The target is a DUF1905 domain-containing protein from Actinomycetes. The site in question is a patch of strands and loops with a little helix, and the binder is an antibody Fv.

Target sequence: MPFHATLVRRPGPGGWVFAPVPGSHAPEVAGPFGRVPVTATVDGHTWATSVWRDREAGWLLPVPARVRRGKDDGDTVIAEVAVDPGRL

Starting binder: VH: QVQLVQSGAEVKKPGASVKVSCKASGYTSTEDAINWMRQAPGQGLEWMGWITLMFGIIKYADKFQGRVTFTLDTSISTAYMELSRLRSDDTAVYYCARTDYQKGAINYWGQGTLVTVSS VL: DVVMTQSPLSLPVTLGQPASISCRSSQSLLVYKIVNFLHWYLQKPGQSPQLLIYKYSNRASGVPDRFSGSGSGTDFTLKISRVEAEDVGVYYCMQTLHEPFTFGQGTKLEIK

Modelled complex:
């Protein structure tokens, strides 16, 4: 089920950009290290990655520059995540 | 293979702080996470927390929250653990080790750093 | 916190004989009905821990096939089919599913 997300650039090495994942669209159970492998789709681009549970920010999907195609902090994307338990 | 090389042994007094370094040697990526563990003399292992290199996610075991800080200097491929307000029961060998996400486990341990806290 | 309980804590073994170490967790380590995040480490005298078994039953690279792991959920076992002198050390189980990640107390294996 797709959802809209407003991209957020987080502090830290690399300055990565994330799509916050609403709880209704997030994994029910965190995997080891708070990570769950997913197949993600953002604005029609599909790739294998992971979502990460952050204590304060909730679930986060890192969105690489090649997928964002110029979108950055504050821009809206259409996203979808599907848990891939075979990569646990 | 990546090797982790830690800073040398330290002797500290109660109330002081210690900062242990953990340098990745050889050709390394900044994509993984570094875990910190400790082992008091003659005792078992205790996980203290971890820091991701790229995503800015840091997790401290609740026992150490407020006393421990993990930092990174990616320009020299080095992680740091600083433990403050030291007590005699903080005497331990401190280890860094990388997360292996494919295995879901901690792997590739540094050689350990003995920190002795005595008056 | 998830408590990891190892048995026995001291394990004297005759060379060439089998050895078995039990690890019990206070919470299930099974995710999606398929994967248990329970791992085994060996710490040889004077060395850092080394990974032996990950995800309860998978041998890490370079680990001899005399080491095997089994179990599910809360009960796990490490077996050594024939103990060799190089197997001496302290064995730890560890879980990486529930924060804080926790180790068992350790099992000291020695040759008697």
């Amino acid at each position: 089920m797709p959802f809209h997300a407003t991209l957020v650039r987080r502090p830290g090495p690399g300055g990565w950009v994330f799509a916050p994942v609403p709880g209704s669209h997030a994994p029910e159970v965190a995997g080891p290290f708070g990570r769950v492998p997913v197949t993600a789709t953002v604005d029609g681009h599909t790739w294998a990655t992971s979502v990460w549970r952050d204590r304060e920010a909730g679930w986060l999907l890192p969105v690489p520059a090649r997928v964002r195609r110029g979108k950055d902090d504050g821009d809206t994307v259409i996203a979808e995540v599907a848990v891939d338990p075979g990569r646990l | 293979q990546v090797q982790l090389v830690q800073s040398g042994a330290e002797v500290k007094k109660p109330g002081a702080s210690v900062k242990v370094s953990c340098k990745a040697s050889g050709y390394t990526s900044t994509e993984d996470a570094i875990n910190w563990m400790r082992q008091a003399p003659g005792q078992g292992l205790e996980w203290m927390g971890w820091i991701t290199l790229m995503f800015g996610i840091i997790k401290y075991a609740d026992k150490f929250q407020g006393r421990v800080t993990f930092t990174l200097d990616t320009s020299i491929s080095t992680a740091y653990m600083e433990l403050s307000r030291l007590r005699s029961d903080d005497t331990a060998v401190y280890y860094c080790a990388r997360t292996d996400y494919q295995k879901g486990a901690i792997n590739y341990w540094g050689q350990g750093t003995l920190v002795t806290v005595s008056s | 916190d998830v408590v990891m309980t190892q048995s026995p804590l001291s394990l004297p073994v005759t060379l060439g004989q089998p050895a078995s170490i039990s690890c019990r967790s206070s919470q299930s380590l099974l995710v999606y009905k398929i994967v248990n995040f329970l791992h085994w480490y060996l710490q040889k005298p004077g060395q850092s821990p080394q990974l032996l078994i990950y995800k309860y039953s998978n041998r890490a690279s370079g680990v001899p096939d005399r080491f095997s792991g089994s179990g599910s959920g809360t009960d796990f076992t490490l077996k050594i089919s024939r103990v060799e002198a190089e197997d001496v050390g302290v064995y730890y189980c560890m879980q990486t599913l529930h924060e804080p990640f926790t180790f068992g107390q350790g099992t000291k294996l020695e040759i008697k």

Every structure and binding outcome here is a computational prediction, and none has been measured. Binder residues carry H: for the heavy chain or L: for the light chain, while target residues have no prefix. Numbering runs sequentially along each chain rather than by an antibody scheme. Each variant is built on the incumbent, the best design so far, and compared with it.

Problem: How does L:Y32V, in CDR-L1, compare with the starting design?

Solution: It probably matches it, and the change is not kept. L:Tyr32 lies against Val83 and Leu88, whereas the shorter valine reaches only Leu88. Elsewhere, L:Leu97 picks up Ala30. The Val83 contact seems either dispensable or compensated for.

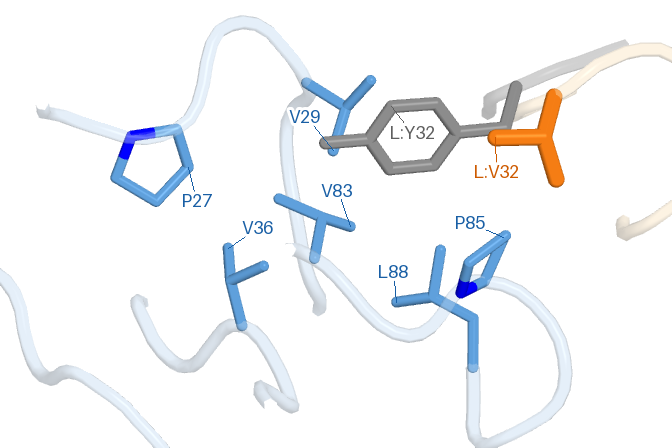
L:Y32V is shown near Val29, Val83, Pro85 and Leu88, with the old side chain gray, the new one orange and target residues blue. Dashes in these pictures mark polar contacts in a single prediction; the text counts only contacts that most of the models share.

Problem: Does the variant H:F55Y + H:I57R + L:F37W gain or lose affinity?

Solution: It loses predicted affinity and is dropped. In CDR-H2, H:Tyr55 keeps the phenylalanine's contacts with Trp16, Phe18, Trp52 and Pro62, while H:Arg57 trades packing against Trp52 for a hydrogen bond to the Arg53 backbone. In CDR-L1, L:Trp37 still meets Pro32 and Leu88. H:Thr74 leaves Pro13, and L:Thr96 leaves Phe33. Removing nonpolar cover from Trp52 may hurt, but this variant cannot single out a cause.

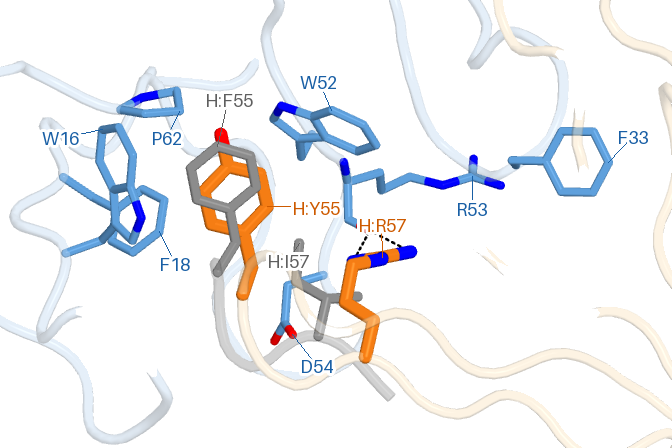
H:F55Y + H:I57R are shown with Trp16, Phe18, Trp52, Arg53 and Pro62.

Problem: What happens to predicted affinity with H:Y101F, in CDR-H3?

Solution: It holds steady, so tyrosine stays. Both rings rest against Phe33, Arg35 and Trp52, suggesting that the hydroxyl adds little. The phenylalanine's backbone also hydrogen-bonds to Arg35, while H:Thr74 loses Pro13 and L:Phe37 loses Leu88.

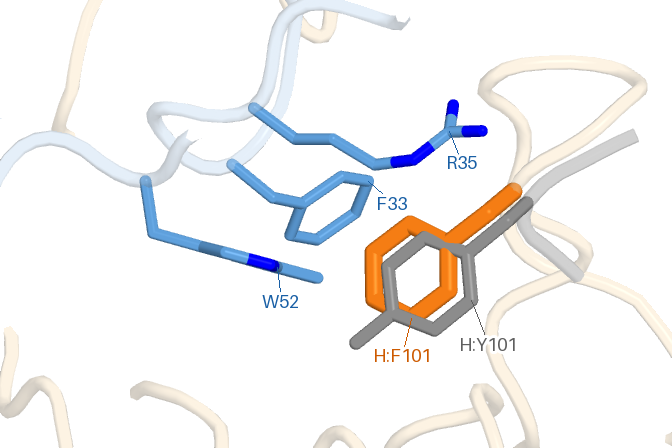
H:Y101F is shown beside Phe33, Arg35 and Trp52.

Problem: Would you expect H:I106L, in CDR-H3, to help the binder engage its target?

Solution: No, modelled engagement seems unaffected, and the incumbent stands. Leucine contacts Phe33 as isoleucine does, which is reasonable for nonpolar isomers that differ only in branching. Trp52 gains H:Thr52 as a partner and loses H:Trp50.

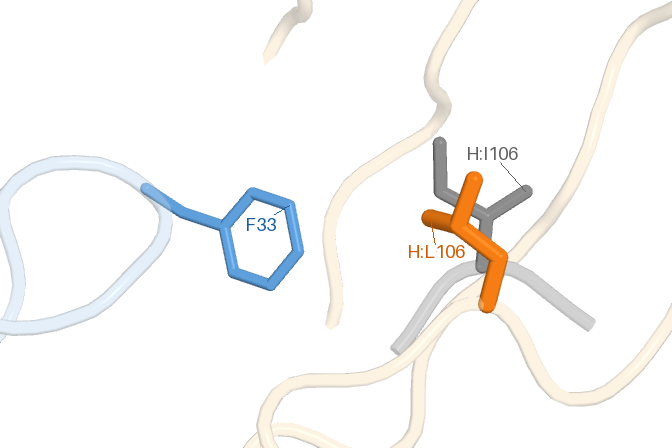
H:I106L is shown next to Phe33.

Problem: Is binding impaired by H:F55W + H:G56A + L:F101W?

Solution: Yes, predicted binding is impaired, and the changes are discarded. H:Trp55 retains Phe18 and Trp52 but gives up Trp16 and Pro62. H:Ala56 grazes Gly12 and Pro13, where glycine grazed Pro11. In CDR-L3, L:Trp101 adds Pro32 to the existing Phe33 contact. L:Val35 gains Leu88, but H:Ile57 loses Trp52 and L:Thr96 loses Phe33. Tryptophan may be too bulky at H:55, although that change is not isolated.

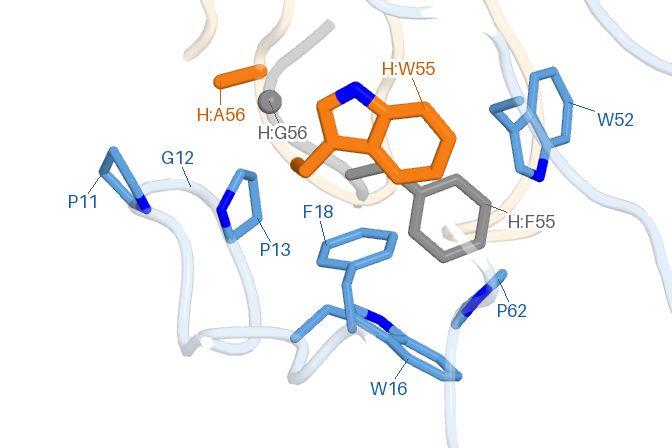
H:F55W + H:G56A are shown with Pro11, Gly12, Pro13, Trp16, Phe18, Trp52 and Pro62.

Problem: What's L:K55L, in CDR-L2, likely to do to binding?

Solution: It is predicted to diminish it, so lysine stays. The lysine donates a hydrogen bond to the backbone of Leu88, the target's last residue. Leucine's side chain cannot do this and finds no lasting contact. L:Phe37 also loses Leu88 and H:Phe55 loses Phe18, although H:Ile57 gains Phe18 and H:Thr52 gains Trp52. The lysine probably helps secure the end of the target chain.

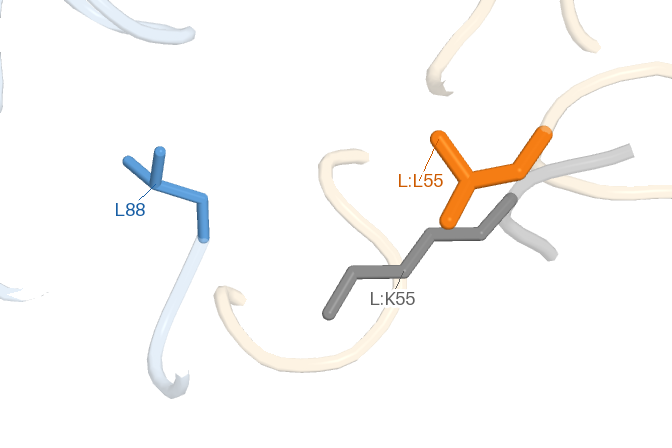
L:K55L is shown with Leu88.

Problem: How does H:Y101L perform against the incumbent?

Solution: It probably performs about equally and is not adopted. Leucine preserves the packing with Phe33, Arg35 and Trp52, and its backbone hydrogen-bonds to Arg35. L:Phe37 loses Leu88. Taken with the phenylalanine variant, this suggests that nonpolar bulk is enough here, with or without a ring.

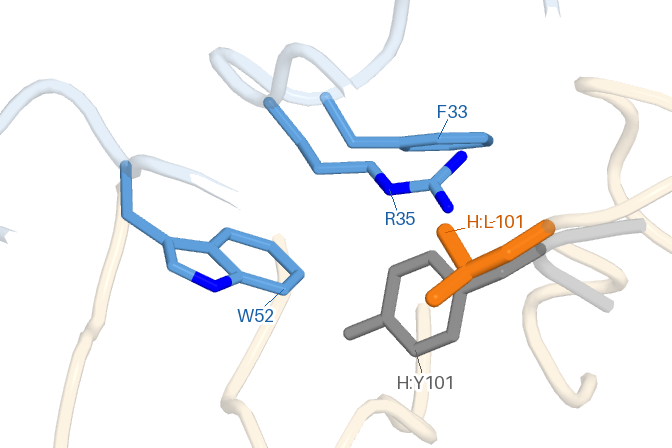
H:Y101L is shown among Phe33, Arg35 and Trp52.

Problem: Does H:G104Y, in CDR-H3, gain or lose affinity?

Solution: Neither; predicted affinity is about the same, and glycine remains. Glycine only skims Pro32 and Phe33, while tyrosine lies against Pro32 and Leu88 and hydrogen-bonds to Arg35. H:Thr52 also gains Trp52, and H:Met54 gains Pro13. The contacts do not explain why these additions bring no benefit.

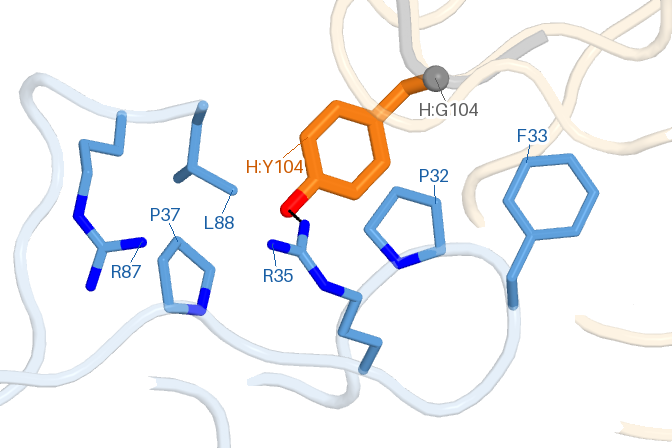
H:G104Y is shown with Pro32, Phe33, Arg35 and Leu88.

Problem: How does predicted affinity respond to L:T96P, in CDR-L3?

Solution: It rises, and this variant becomes the incumbent. Threonine contacts Phe33, whereas proline fits against both Pro32 and Phe33, and a hydrogen bond joins its backbone to that of Phe33. Neighbouring L:Leu97 also reaches Pro32. Farther off, the H:Met54 backbone bonds to Trp16, and H:Thr74 loses Pro13. Proline restricts backbone motion, so it may hold CDR-L3 in a shape that complements the target loop.

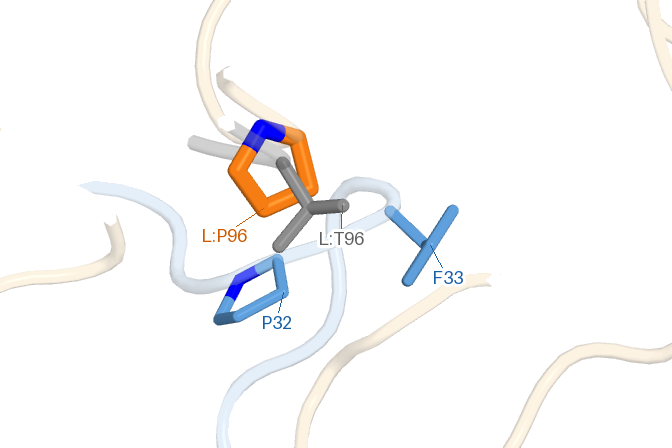
L:T96P is shown beside Pro32 and Phe33.

Problem: Should H:G56I, in CDR-H2, help engagement?

Solution: No, it seems unaffected in the model, and the change is left out. Glycine brushes Pro11, Gly12 and Pro13. Isoleucine makes fuller contact with Gly12 and Pro13, and H:Thr74 regains Pro13. This glycine-rich target loop may be too pliable to reward extra packing.

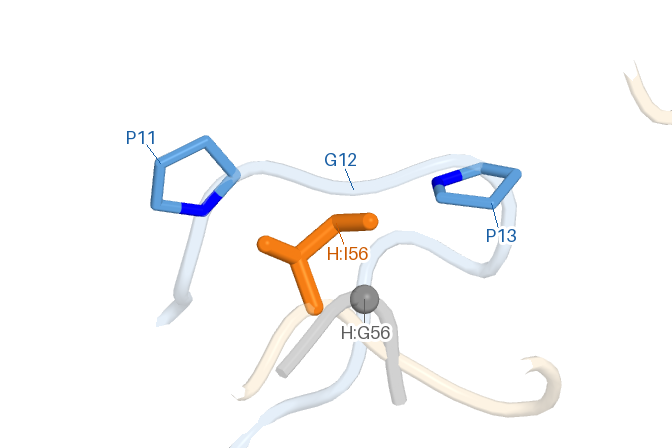
H:G56I is shown alongside Pro11, Gly12 and Pro13.

Problem: Is binding impaired by H:F55Y on its own?

Solution: Not at all; predicted binding is enhanced, and the change joins L:T96P in the incumbent. Both rings contact Trp16, Phe18, Trp52 and Pro62, so the contacts do not explain the gain. Tyrosine preserves a ring suited to this aromatic patch and adds a polar tip. Its earlier appearance in a losing variant may reflect the accompanying changes or the absence of L:Pro96.

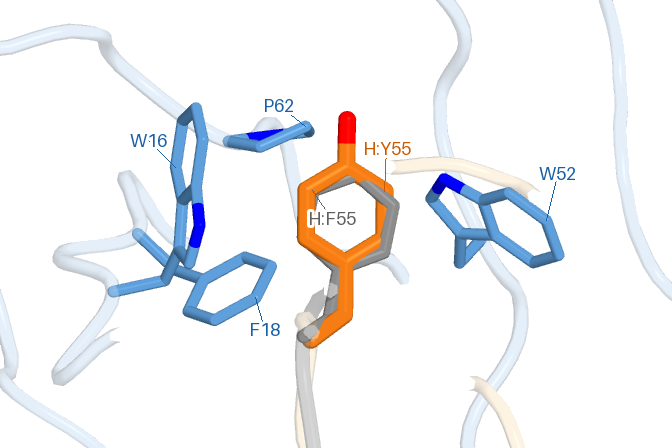
H:F55Y is shown among Trp16, Phe18, Trp52 and Pro62.

Problem: What is L:V31L, in CDR-L1, likely to do to binding?

Solution: Likely nothing, according to the prediction, so valine stays. Valine lightly touches Val29 and Leu88, and the longer leucine settles against Val29. Meanwhile L:Tyr32 loses Val83 and L:Phe37 loses Leu88, so gains and losses within this loop may cancel.

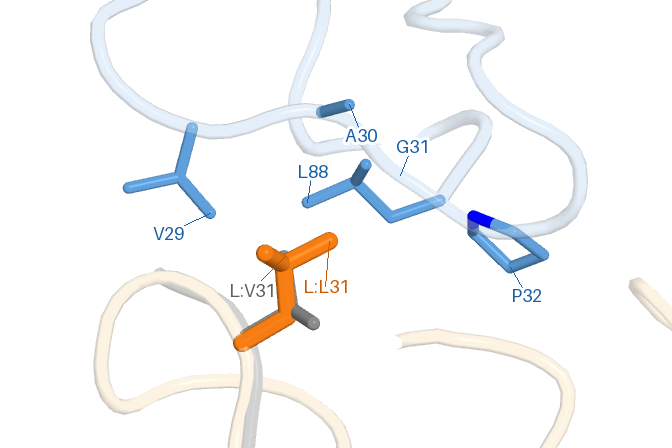
L:V31L is shown near Val29, Ala30, Pro32 and Leu88.

Problem: How does H:I106L fare against the incumbent that now carries L:T96P + H:F55Y?

Solution: It probably matches it and is again set aside. Either isomer contacts Phe33. New packing joins H:Asn35 to Phe33, H:Gln65 to Arg55 and L:Val31 to Val29. However, H:Lys59 loses its hydrogen bond to the Arg53 backbone, and L:Glu99 its salt bridge with Arg55. Branching at H:106 appears unimportant in both backgrounds.

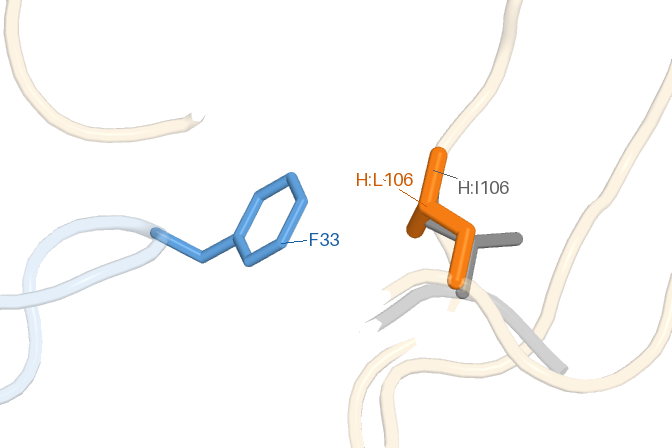
H:I106L is shown with Phe33.

Problem: Does H:M54F + H:G56M + L:V35F gain or lose affinity?

Solution: Neither; computed affinity is essentially unchanged, and the incumbent stands. In CDR-H2, H:Met54 contacts Pro13 and shares a backbone hydrogen bond with Gly14, while the H:Phe54 backbone bonds to Trp16 instead. H:Met56 rests on Pro13, where glycine only skirted Arg10 to Gly12. In CDR-L1, L:Phe35 firms up valine's faint contact with Leu88. Together, the larger side chains seem to rearrange contacts without net benefit.

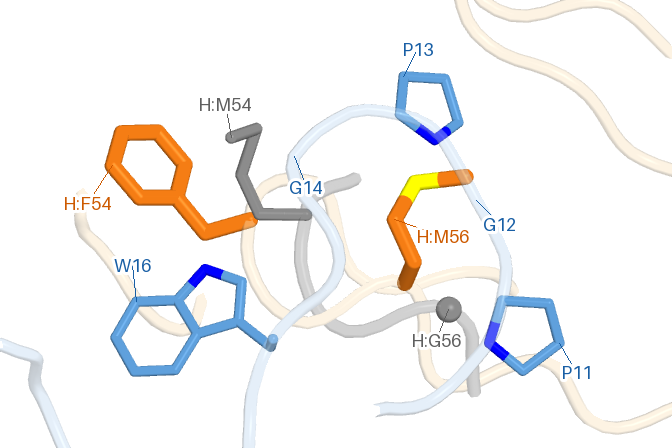
H:M54F + H:G56M are shown with Pro11, Gly12, Pro13, Gly14 and Trp16.

Problem: What happens to predicted affinity with H:I57L + L:I34R + L:Y56A?

Solution: It rises, and all three changes enter the incumbent. H:Leu57 keeps isoleucine's contact with Trp52 and also reaches Phe18. In CDR-L1, L:Arg34 replaces packing against Pro85 with a hydrogen bond to its backbone. In CDR-L2, neither tyrosine nor alanine at L:56 has a persistent target contact. L:Tyr32 gains Pro85, and L:Leu97 gains Ala30. Fuller cover of the aromatic patch and the new hydrogen bond are both plausible causes, but their shares cannot be separated.

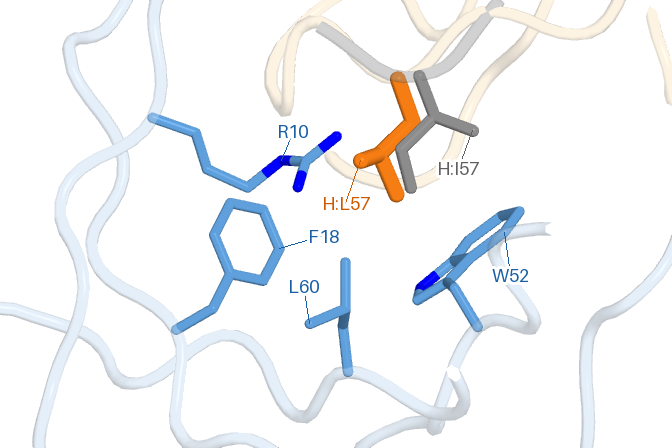
H:I57L is shown with Arg10, Phe18, Trp52 and Leu60.

Problem: Would you expect H:M54K to help the binder engage its target?

Solution: No, predicted engagement is about the same, and methionine stays. Lysine keeps the backbone hydrogen bond to Trp16 that methionine makes in this incumbent, and also lies against that residue. H:Trp50 gains a hydrogen bond to the Phe33 backbone and L:Met94 gains contact with Phe33, but H:Glu31 loses its salt bridge with Arg35. Bonding through the backbone may explain why H:54 tolerates such different side chains.

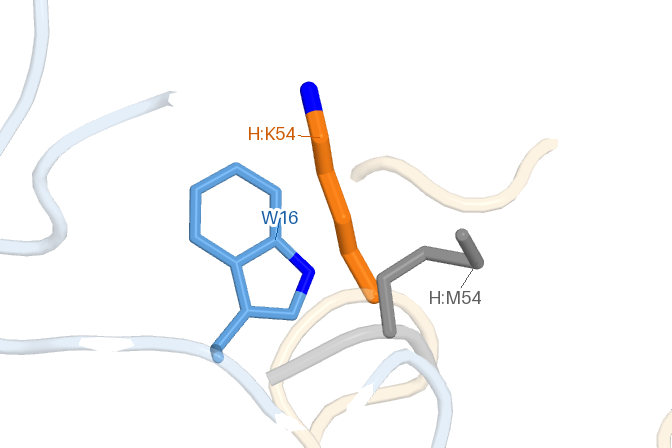
H:M54K is shown beside Trp16.

The best design overall carries H:F55Y + H:I57L + L:I34R + L:Y56A + L:T96P. It is predicted to bind far better than the starting design, and its interface is modelled with confidence.

Final binder: VH: QVQLVQSGAEVKKPGASVKVSCKASGYTSTEDAINWMRQAPGQGLEWMGWITLMYGLIKYADKFQGRVTFTLDTSISTAYMELSRLRSDDTAVYYCARTDYQKGAINYWGQGTLVTVSS VL: DVVMTQSPLSLPVTLGQPASISCRSSQSLLVYKRVNFLHWYLQKPGQSPQLLIYKASNRASGVPDRFSGSGSGTDFTLKISRVEAEDVGVYYCMQPLHEPFTFGQGTKLEIK

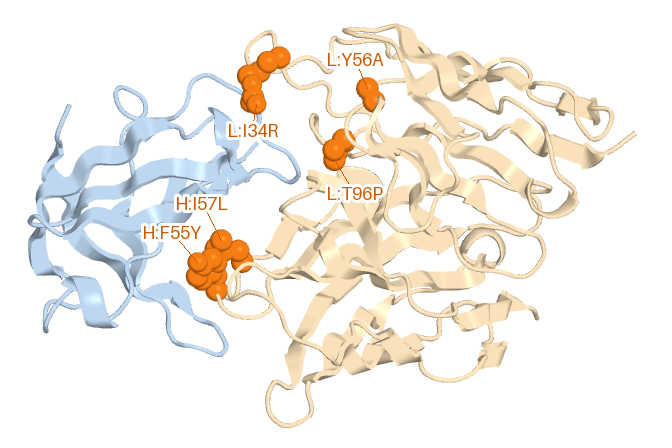
The whole final complex is shown with the target pale blue, the binder pale orange and the side chains that differ from the start as orange spheres.

For this target, the predictions favor a nonpolar cradle around Pro32 and Phe33. Proline at L:96 meets both and bonds to the Phe33 backbone, while H:Trp50, H:Thr99, H:Tyr101, H:Ile106 and L:Phe101 surround Phe33. Tyrosine, phenylalanine or leucine serves at H:101, and isoleucine or leucine at H:106.

Against Trp16, Phe18, Trp52 and Pro62, they favor tyrosine at H:55 and, as part of a combination, leucine at H:57. Around these patches, the favored design uses charged side chains. L:Lys55, L:Arg34 and H:Lys59 donate hydrogen bonds to the backbones of Leu88, Pro85 and Arg53, while H:Glu31 and H:Asp62 pair with Arg35 and Arg55. Of these, only L:Lys55 is tested alone.

The predictions argue against replacing that lysine with leucine, and against the combinations containing arginine at H:57 or tryptophan at H:55. Extra bulk at H:56, H:104 or L:31 adds contact without predicted gain. What they favor is a close nonpolar fit on the target's aromatic residues, with hydrogen bonds to its exposed backbone.